# Nanobody design against a Heimdallarchaeum MoaD family protein

The target is a MoaD family protein from Heimdallarchaeum.

Target sequence: MSSSLPSVTVLFYSKIKQLVGKKKIDLNSDSIEDLLQKLFTLFGRSLFDELMLDEGVIKPQWRIVVNGRNINLLSGLSTKLKGGDLIAIVPAIAGG

Starting nanobody, numbered sequentially along the chain: EVQLQESGGGLVQAGGSLRLSCAASGSTISIYSMGWYRQAPGKQREVVAVIFSDGLIVYVDSVKGRFTISRDNAKNTVYLQMNSLKPEDTAVYYCNVERRLKFYYIEWGKGTLVTVSS

Predicted complex (target, then binder):
Amino acid sequence: MSSSLPSVTVLFYSKIKQLVGKKKIDLNSDSIEDLLQKLFTLFGRSLFDELMLDEGVIKPQWRIVVNGRNINLLSGLSTKLKGGDLIAIVPAIAGG
Amino acid sequence: EVQLQESGGGLVQAGGSLRLSCAASGSTISIYSMGWYRQAPGKQREVVAVIFSDGLIVYVDSVKGRFTISRDNAKNTVYLQMNSLKPEDTAVYYCNVERRLKFYYIEWGKGTLVTVSS
Repeated sequence: MSSSLPSVTVLFYSKIKQLVGKKKIDLNSDSIEDLLQKLFTLFGRSLFDELMLDEGVIKPQWRIVVNGRNINLLSGLSTKLKGGDLIAIVPAIAGG
Repeated sequence: EVQLQESGGGLVQAGGSLRLSCAASGSTISIYSMGWYRQAPGKQREVVAVIFSDGLIVYVDSVKGRFTISRDNAKNTVYLQMNSLKPEDTAVYYCNVERRLKFYYIEWGKGTLVTVSS
């Protein structure tokens, strides 16, 4: 793979892990928006439909967390990523 | 509007090679991901290889080490070099361009048939 963007790891939980078929993936990406686009390209419409209300809004049952912090406390979908970042897509309601 | 034309399909014996091309016209493709997908009779279309606009390349496991995707931005063309072909690779191969989040856009080529005989 030849990309100038940072190498990051995405962790999948619950229904999203089932849809993706794996618990993690390593990708190159410099923002949450870019990362989601890549995930939707790789894993298709079912992932989009589970995670998103529309092209810019994450469904309230899901949270995207970068190194332990919800992106809502950062810059949302515009949150920038750096090498080694861990991105988790987790249910918003504990229990899982 | 992007228009896509695949070429390079055909009949080949197992162990052989083919190179598919997908020429894009109508728009600059640098902001899109481009990919190769395939559909065997009676099966769902599946991803084979994707090259993202930043150069990241991802393959499905069954083709890793045998297939290589590449892109020539000056010719607005994406390629799929297919080596060590197996009968299981027999399918109609489609190229696409897509961007799913910000500019929700997908265009597909018409497909090119690859038949791998045993």

All structures here are computed, so every binding effect is a prediction rather than a measurement.

## Round 1: E98->A

As a result of E98->A, much predicted affinity is lost. In the starting design, E98 of CDR3 rests against target T41; with alanine there, the binder cannot be placed reliably. The site probably needs glutamate's reach or polar tip, and E98 stays.

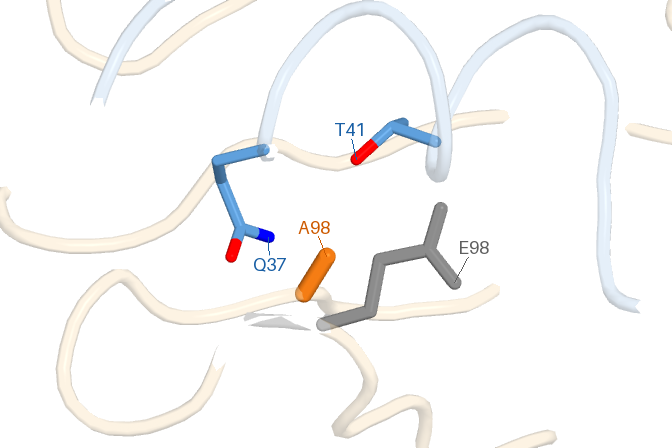
E98->A beside target Q37 and T41, with the old side chain gray, the new one orange and target residues blue. In every panel, a dashed line is a polar contact in that particular model; only those that persist from model to model count as bonds in the text.

## Round 2: L56->E

Adding L56->E to the binder should make binding tighter. The CDR2 leucine lies against target M1, L27 and K38. Glutamate keeps the L27 contact, hydrogen-bonds to the backbone of target N28 and forms a salt bridge with K38. These polar partners seem better served by a carboxylate, and the swap enters the parent sequence, on which later rounds build.

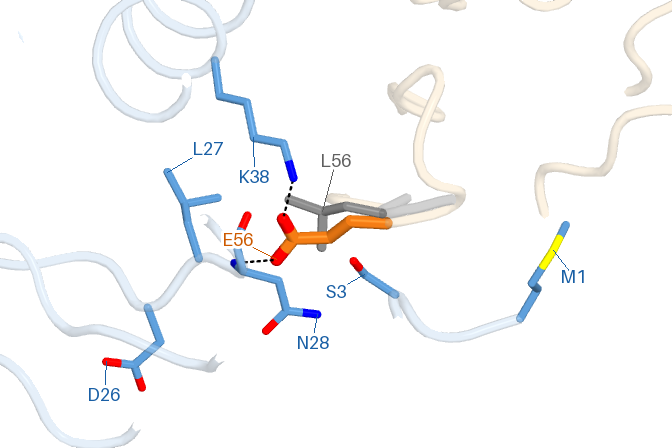
L56->E with target M1, L27, N28 and K38.

## Round 3: R100->E

On this prediction, R100->E would make binding far weaker. The CDR3 arginine touches target F40 and donates a hydrogen bond to its backbone, whereas the variant has no dependable binding mode. Glutamate cannot donate that bond, and acidic target residues may repel it. The swap is dropped.

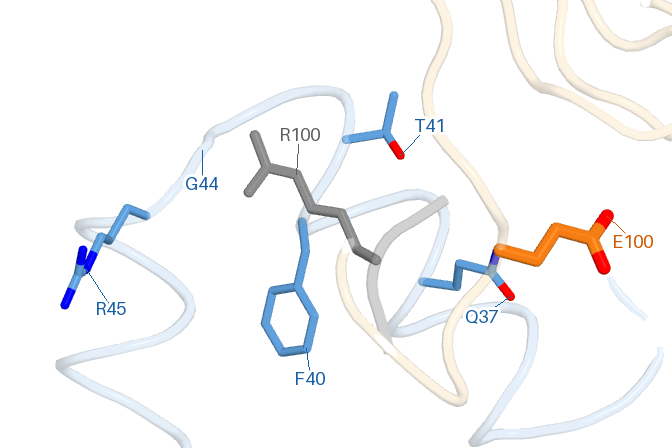
R100->E overlaid on the parent pose, near target Q37, F40 and R45.

## Round 4: Y32->F + R99->I + K102->G

Built from the parent sequence, the Y32->F + R99->I + K102->G variant is the stronger predicted binder. In CDR1, F32 settles against target Q37 and K38, where tyrosine had no lasting contact. Binder position 99 gives up a faint contact with Q37, and position 102 loses a salt bridge to target E33 and a backbone hydrogen bond to target E55.

Elsewhere, binder E98 trades its T41 contact for a hydrogen bond to Q37, binder Y104 reaches Q37, and binder R100 leaves target F40. The gains around Q37 may outweigh the losses, though no single swap can be credited. All three carry forward.

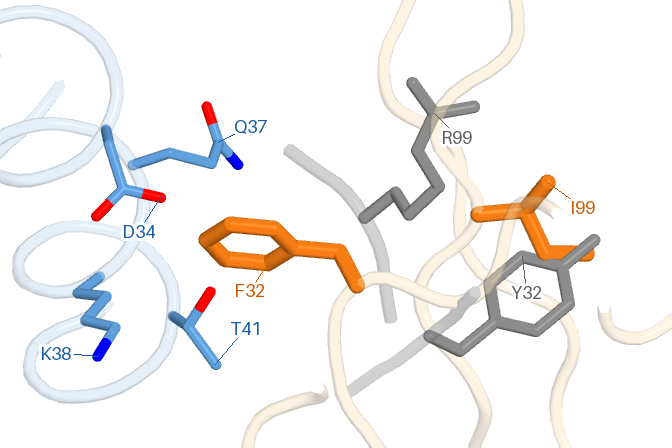
Y32->F + R99->I with target D34, Q37, K38 and T41.

## Round 5: F52->D + V58->N

With F52->D + V58->N, a large share of modelled affinity is lost. Binder F52 covers target K38, T41 and L42, and binder V58 also meets L42. The variant finds no convincing fit, plausibly because polar side chains cover this hydrophobic patch poorly. Neither swap is kept.

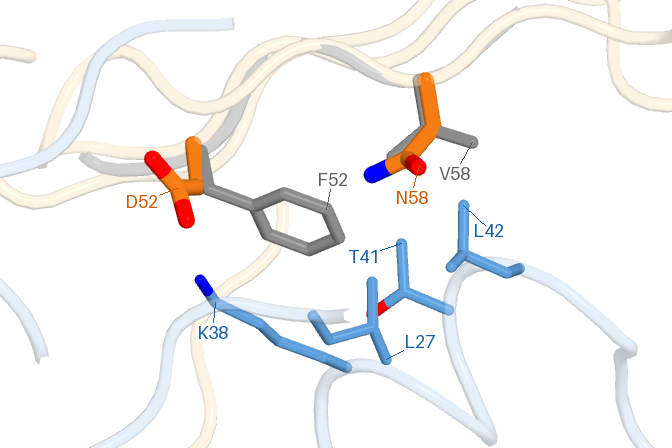
F52->D + V58->N overlaid on the parent pose, with target L27, K38, T41 and L42.

## Round 6: L101->G + Y104->F

Adding L101->G + Y104->F is expected to tighten binding. Binder position 101 has no stable contact in either parent or variant. Position 104 moves from target Q37 to target F40, G44, R45 and F48, while binder F103 gains Q37, F40 and F48. Losing the hydroxyl may suit this aromatic patch, and glycine may help the loop turn toward it. Both swaps join the parent sequence.

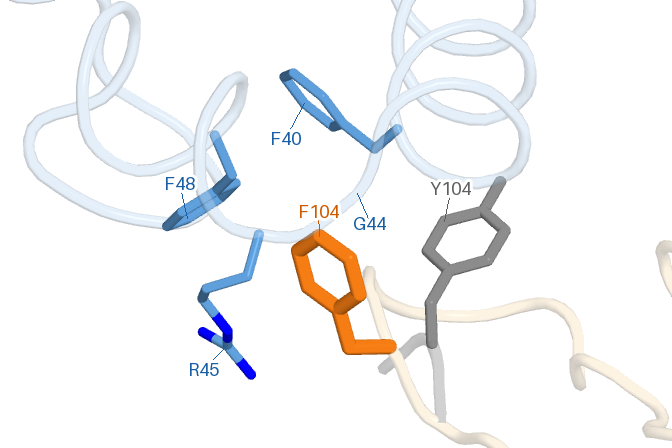
Y104->F with target F40, G44, R45 and F48, the old binder overlaid on the new pose.

## Round 7: I99->F + F103->G + F104->Y

As modelled, I99->F + F103->G + F104->Y would weaken binding greatly. All three positions disengage, losing the backbone hydrogen bond from binder I99 to target Q37 and both rings' contacts with target F40 and F48. The binder shifts, and its F32 and E98 also let go of Q37. Lost aromatic packing is a likely cause, and the swaps are discarded.

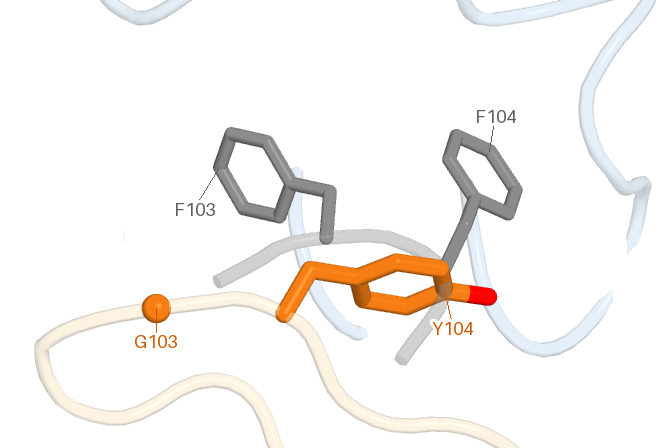
F103->G + F104->Y, the old binder overlaid on the new pose, with no target residue near enough to draw.

## Round 8: F32->D + G102->R

The F32->D + G102->R variant is predicted to bind far more weakly than its parent. Binder F32 had leaned on target Q37 and K38, and the backbone of binder G102 had hydrogen-bonded to Q37; now no trustworthy complex emerges. Aspartate removes a packing surface and arginine may crowd the loop, so either could be responsible. Both are dropped.

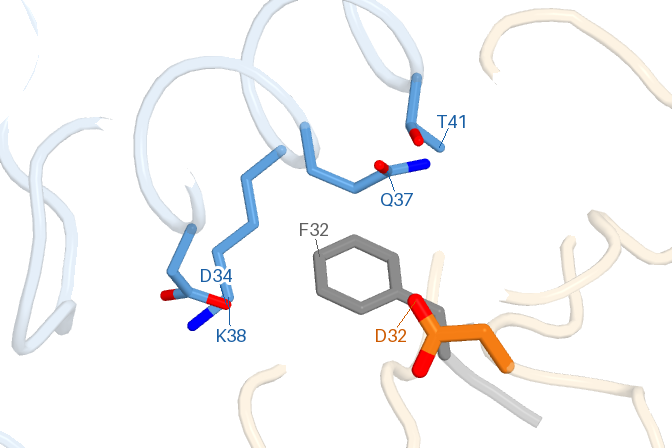
F32->D with target D34, Q37, K38 and T41.

## Round 9: S30->D + I99->R + I106->R

As a result of S30->D + I99->R + I106->R, predicted affinity is essentially neither gained nor lost. Binder position 30 stays off the interface, and position 99 keeps its hydrogen bond to target Q37, which uses the binder's backbone. Binder R106 adds a hydrogen bond to the backbone of target F40, without evident benefit. The parent sequence stands.

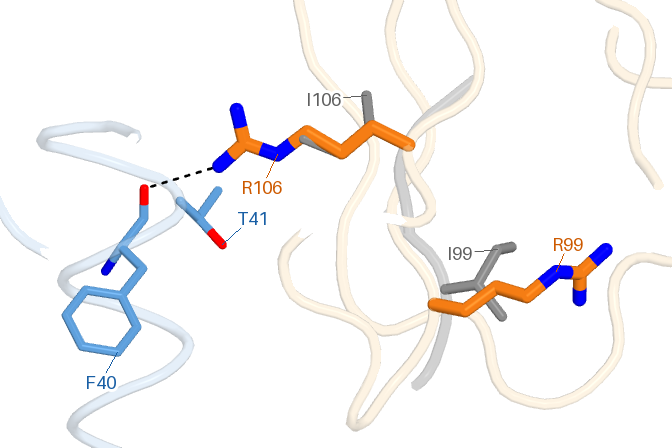
I99->R + I106->R with target F40 and T41.

## Round 10: E56->I + G102->N + F103->W

Adding E56->I + G102->N + F103->W should make binding much weaker. Binder I56 still touches target N28 but lacks the hydrogen bond to its backbone and the salt bridge to target K38. Binder N102 loses the bond to target Q37. The tryptophan reaches further, to target L36 and M52, yet apparently cannot offset those polar losses. None is kept.

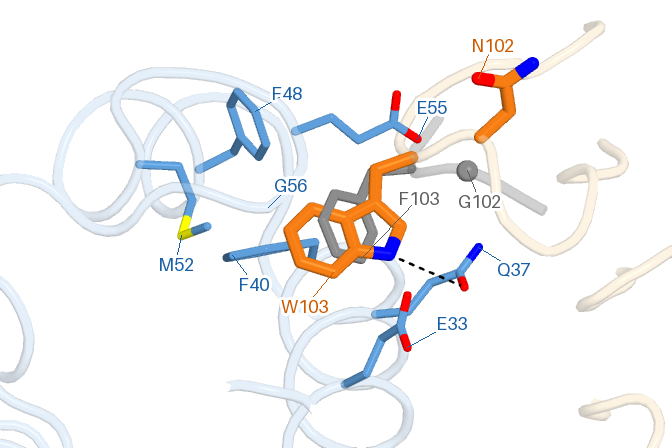
F103->W + G102->N with target Q37, F40, F48, M52 and E55.

## Round 11: F52->Q

On this prediction, F52->Q would weaken binding sharply. Without the ring against target K38, T41 and L42, the binder's placement becomes uncertain. This lone swap suggests that a flexible amide cannot replace a broad nonpolar face, so F52 stays.

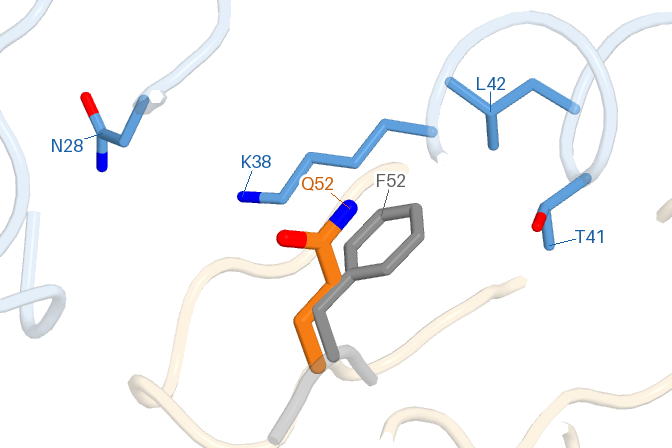
F52->Q overlaid on the parent pose, with target N28, K38, T41 and L42.

## Round 12: F104->V

Made from the parent sequence, the F104->V variant is the weaker predicted binder. Phenylalanine spans target F40, G44, R45 and F48, while valine only grazes target E55. Binder E98 and F103 also lose target Q37. Hydrophobicity without the ring's size appears insufficient, and F104 is retained.

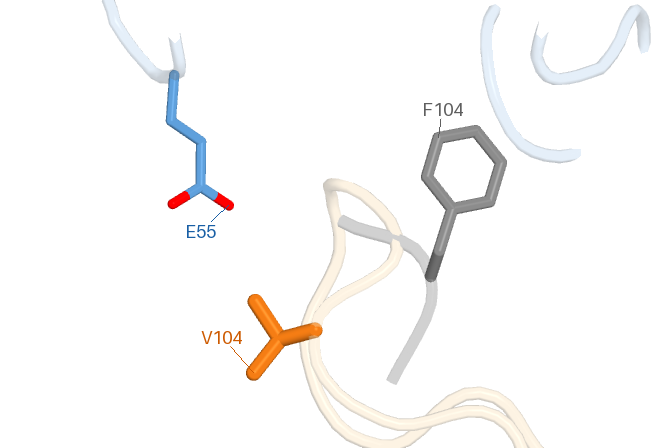
F104->V near target E55, the old binder overlaid on the new pose.

## Round 13: F103->G

With F103->G, computed affinity is lost. The ring had contacted target Q37, F40, F48 and E55, and glycine merely brushes Q37 and E55. The missing packing probably explains the drop, and F103 remains.

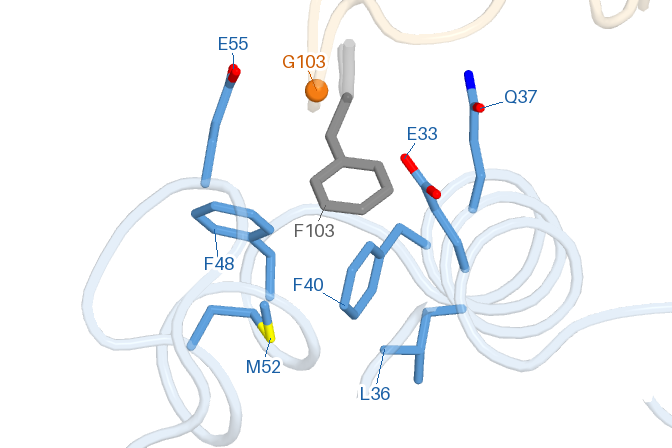
F103->G with target Q37, F40, F48 and E55.

## Round 14: G55->D + F104->V

Adding G55->D + F104->V is expected to weaken binding. Binder position 55 skims target S2 either way. V104 holds no lasting contact, binder F103 slips off target Q37 and F40, and binder E98 loses its bond to Q37. The resemblance to round 12 points to valine as the cause. Neither swap carries forward.

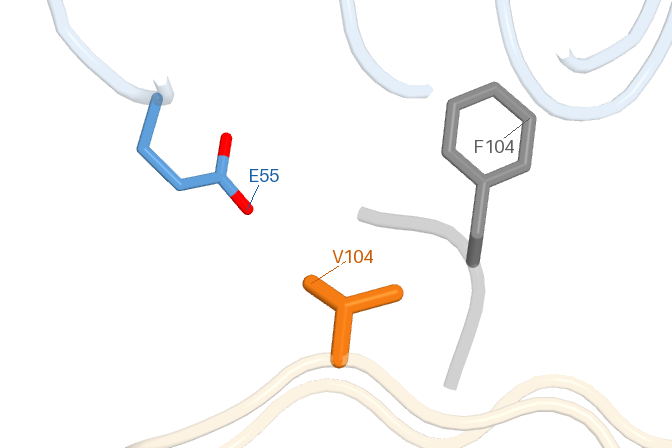
F104->V and target E55, with the old binder superimposed on the new pose.

## Round 15: S33->D + F52->Y + F103->D

As modelled, S33->D + F52->Y + F103->D would make binding far weaker. In the parent, binder S33 lightly touches target T41, while binder F52 and F103 cover the patches around target L42 and F40, respectively. The variant has no reliable placement, perhaps because both patches receive more polar partners. The effects cannot be separated, and all three swaps are dropped.

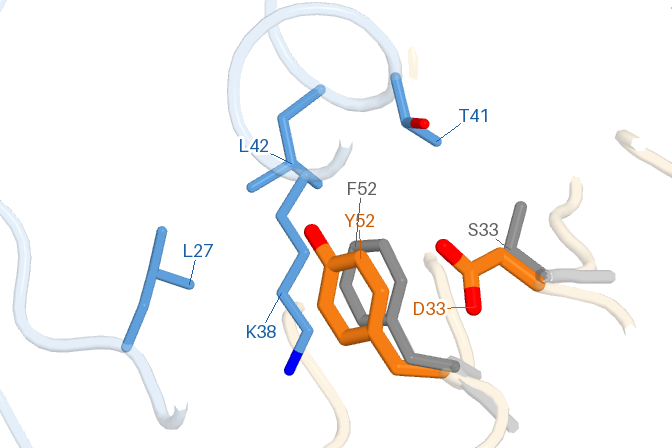
F52->Y + S33->D overlaid on the parent pose, with target L27, K38, T41 and L42.

## Round 16: E98->D

The E98->D variant is by far the weaker predicted binder next to its parent. Glutamate hydrogen-bonds to both target Q37 and T41; aspartate, a methylene shorter, keeps only T41. Binder F103 loses target Q37 and E55, and binder F104 loses target R45. A new salt bridge from binder R100 to E55 and new backbone bonds from binder G102 do not compensate. Length seems to matter even with the charge preserved, so E98 stays.

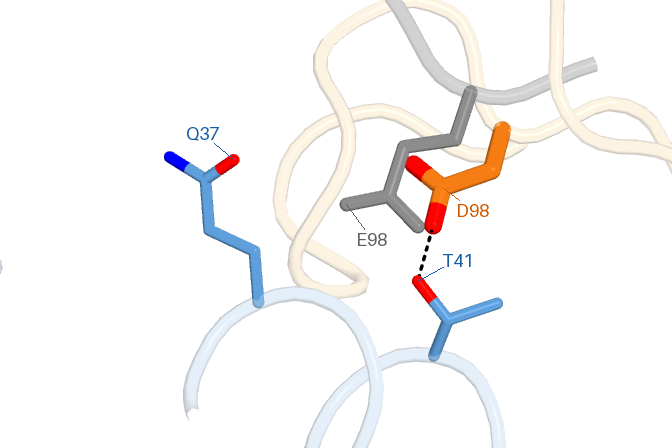
E98->D with target Q37 and T41.

## The resulting design

The best design carries Y32->F + L56->E + R99->I + L101->G + K102->G + Y104->F, from rounds 2, 4 and 6. It is predicted to bind far better than the start, with a confidently modelled interface.

Final sequence: EVQLQESGGGLVQAGGSLRLSCAASGSTISIFSMGWYRQAPGKQREVVAVIFSDGEIVYVDSVKGRFTISRDNAKNTVYLQMNSLKPEDTAVYYCNVEIRGGFFYIEWGKGTLVTVSS

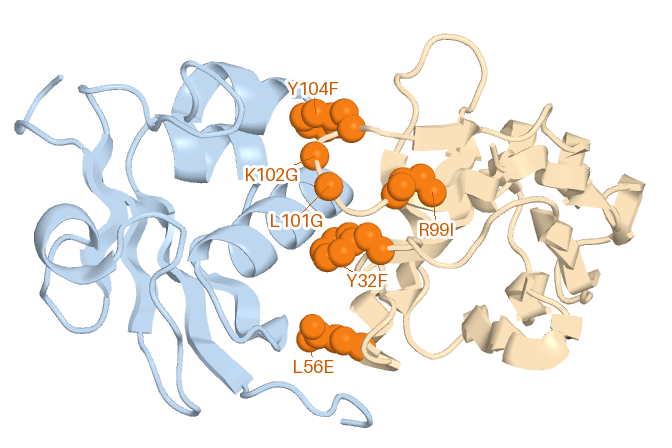
The final complex, with the target pale blue, the binder pale orange and side chains changed from the start as orange spheres.

## What this target wants from a binder

The predictions favor phenylalanines along the target helix bearing Q37 to L42. Binder F32 meets target Q37 and K38, binder F52 covers K38, T41 and L42 with help from binder V50 and V58, and binder F103 and F104 share target F40 and F48.

They also favor well-placed acids: binder D54 and E56 paired with target K38, and a full-length glutamate at 98 bridging target Q37 and T41. Glycines at binder 101 and 102 accompany the preferred CDR3 arrangement, in which the backbone at 99 and 102 bonds to Q37.

The predictions argue against shortening binder E98, making position 52 polar or removing the ring at 103 or 104, and an acid at 100 fares poorly where tested. Binder positions 30, 99 and 106 appear to tolerate the charged residues tried, but extra contacts alone do not ensure a predicted gain.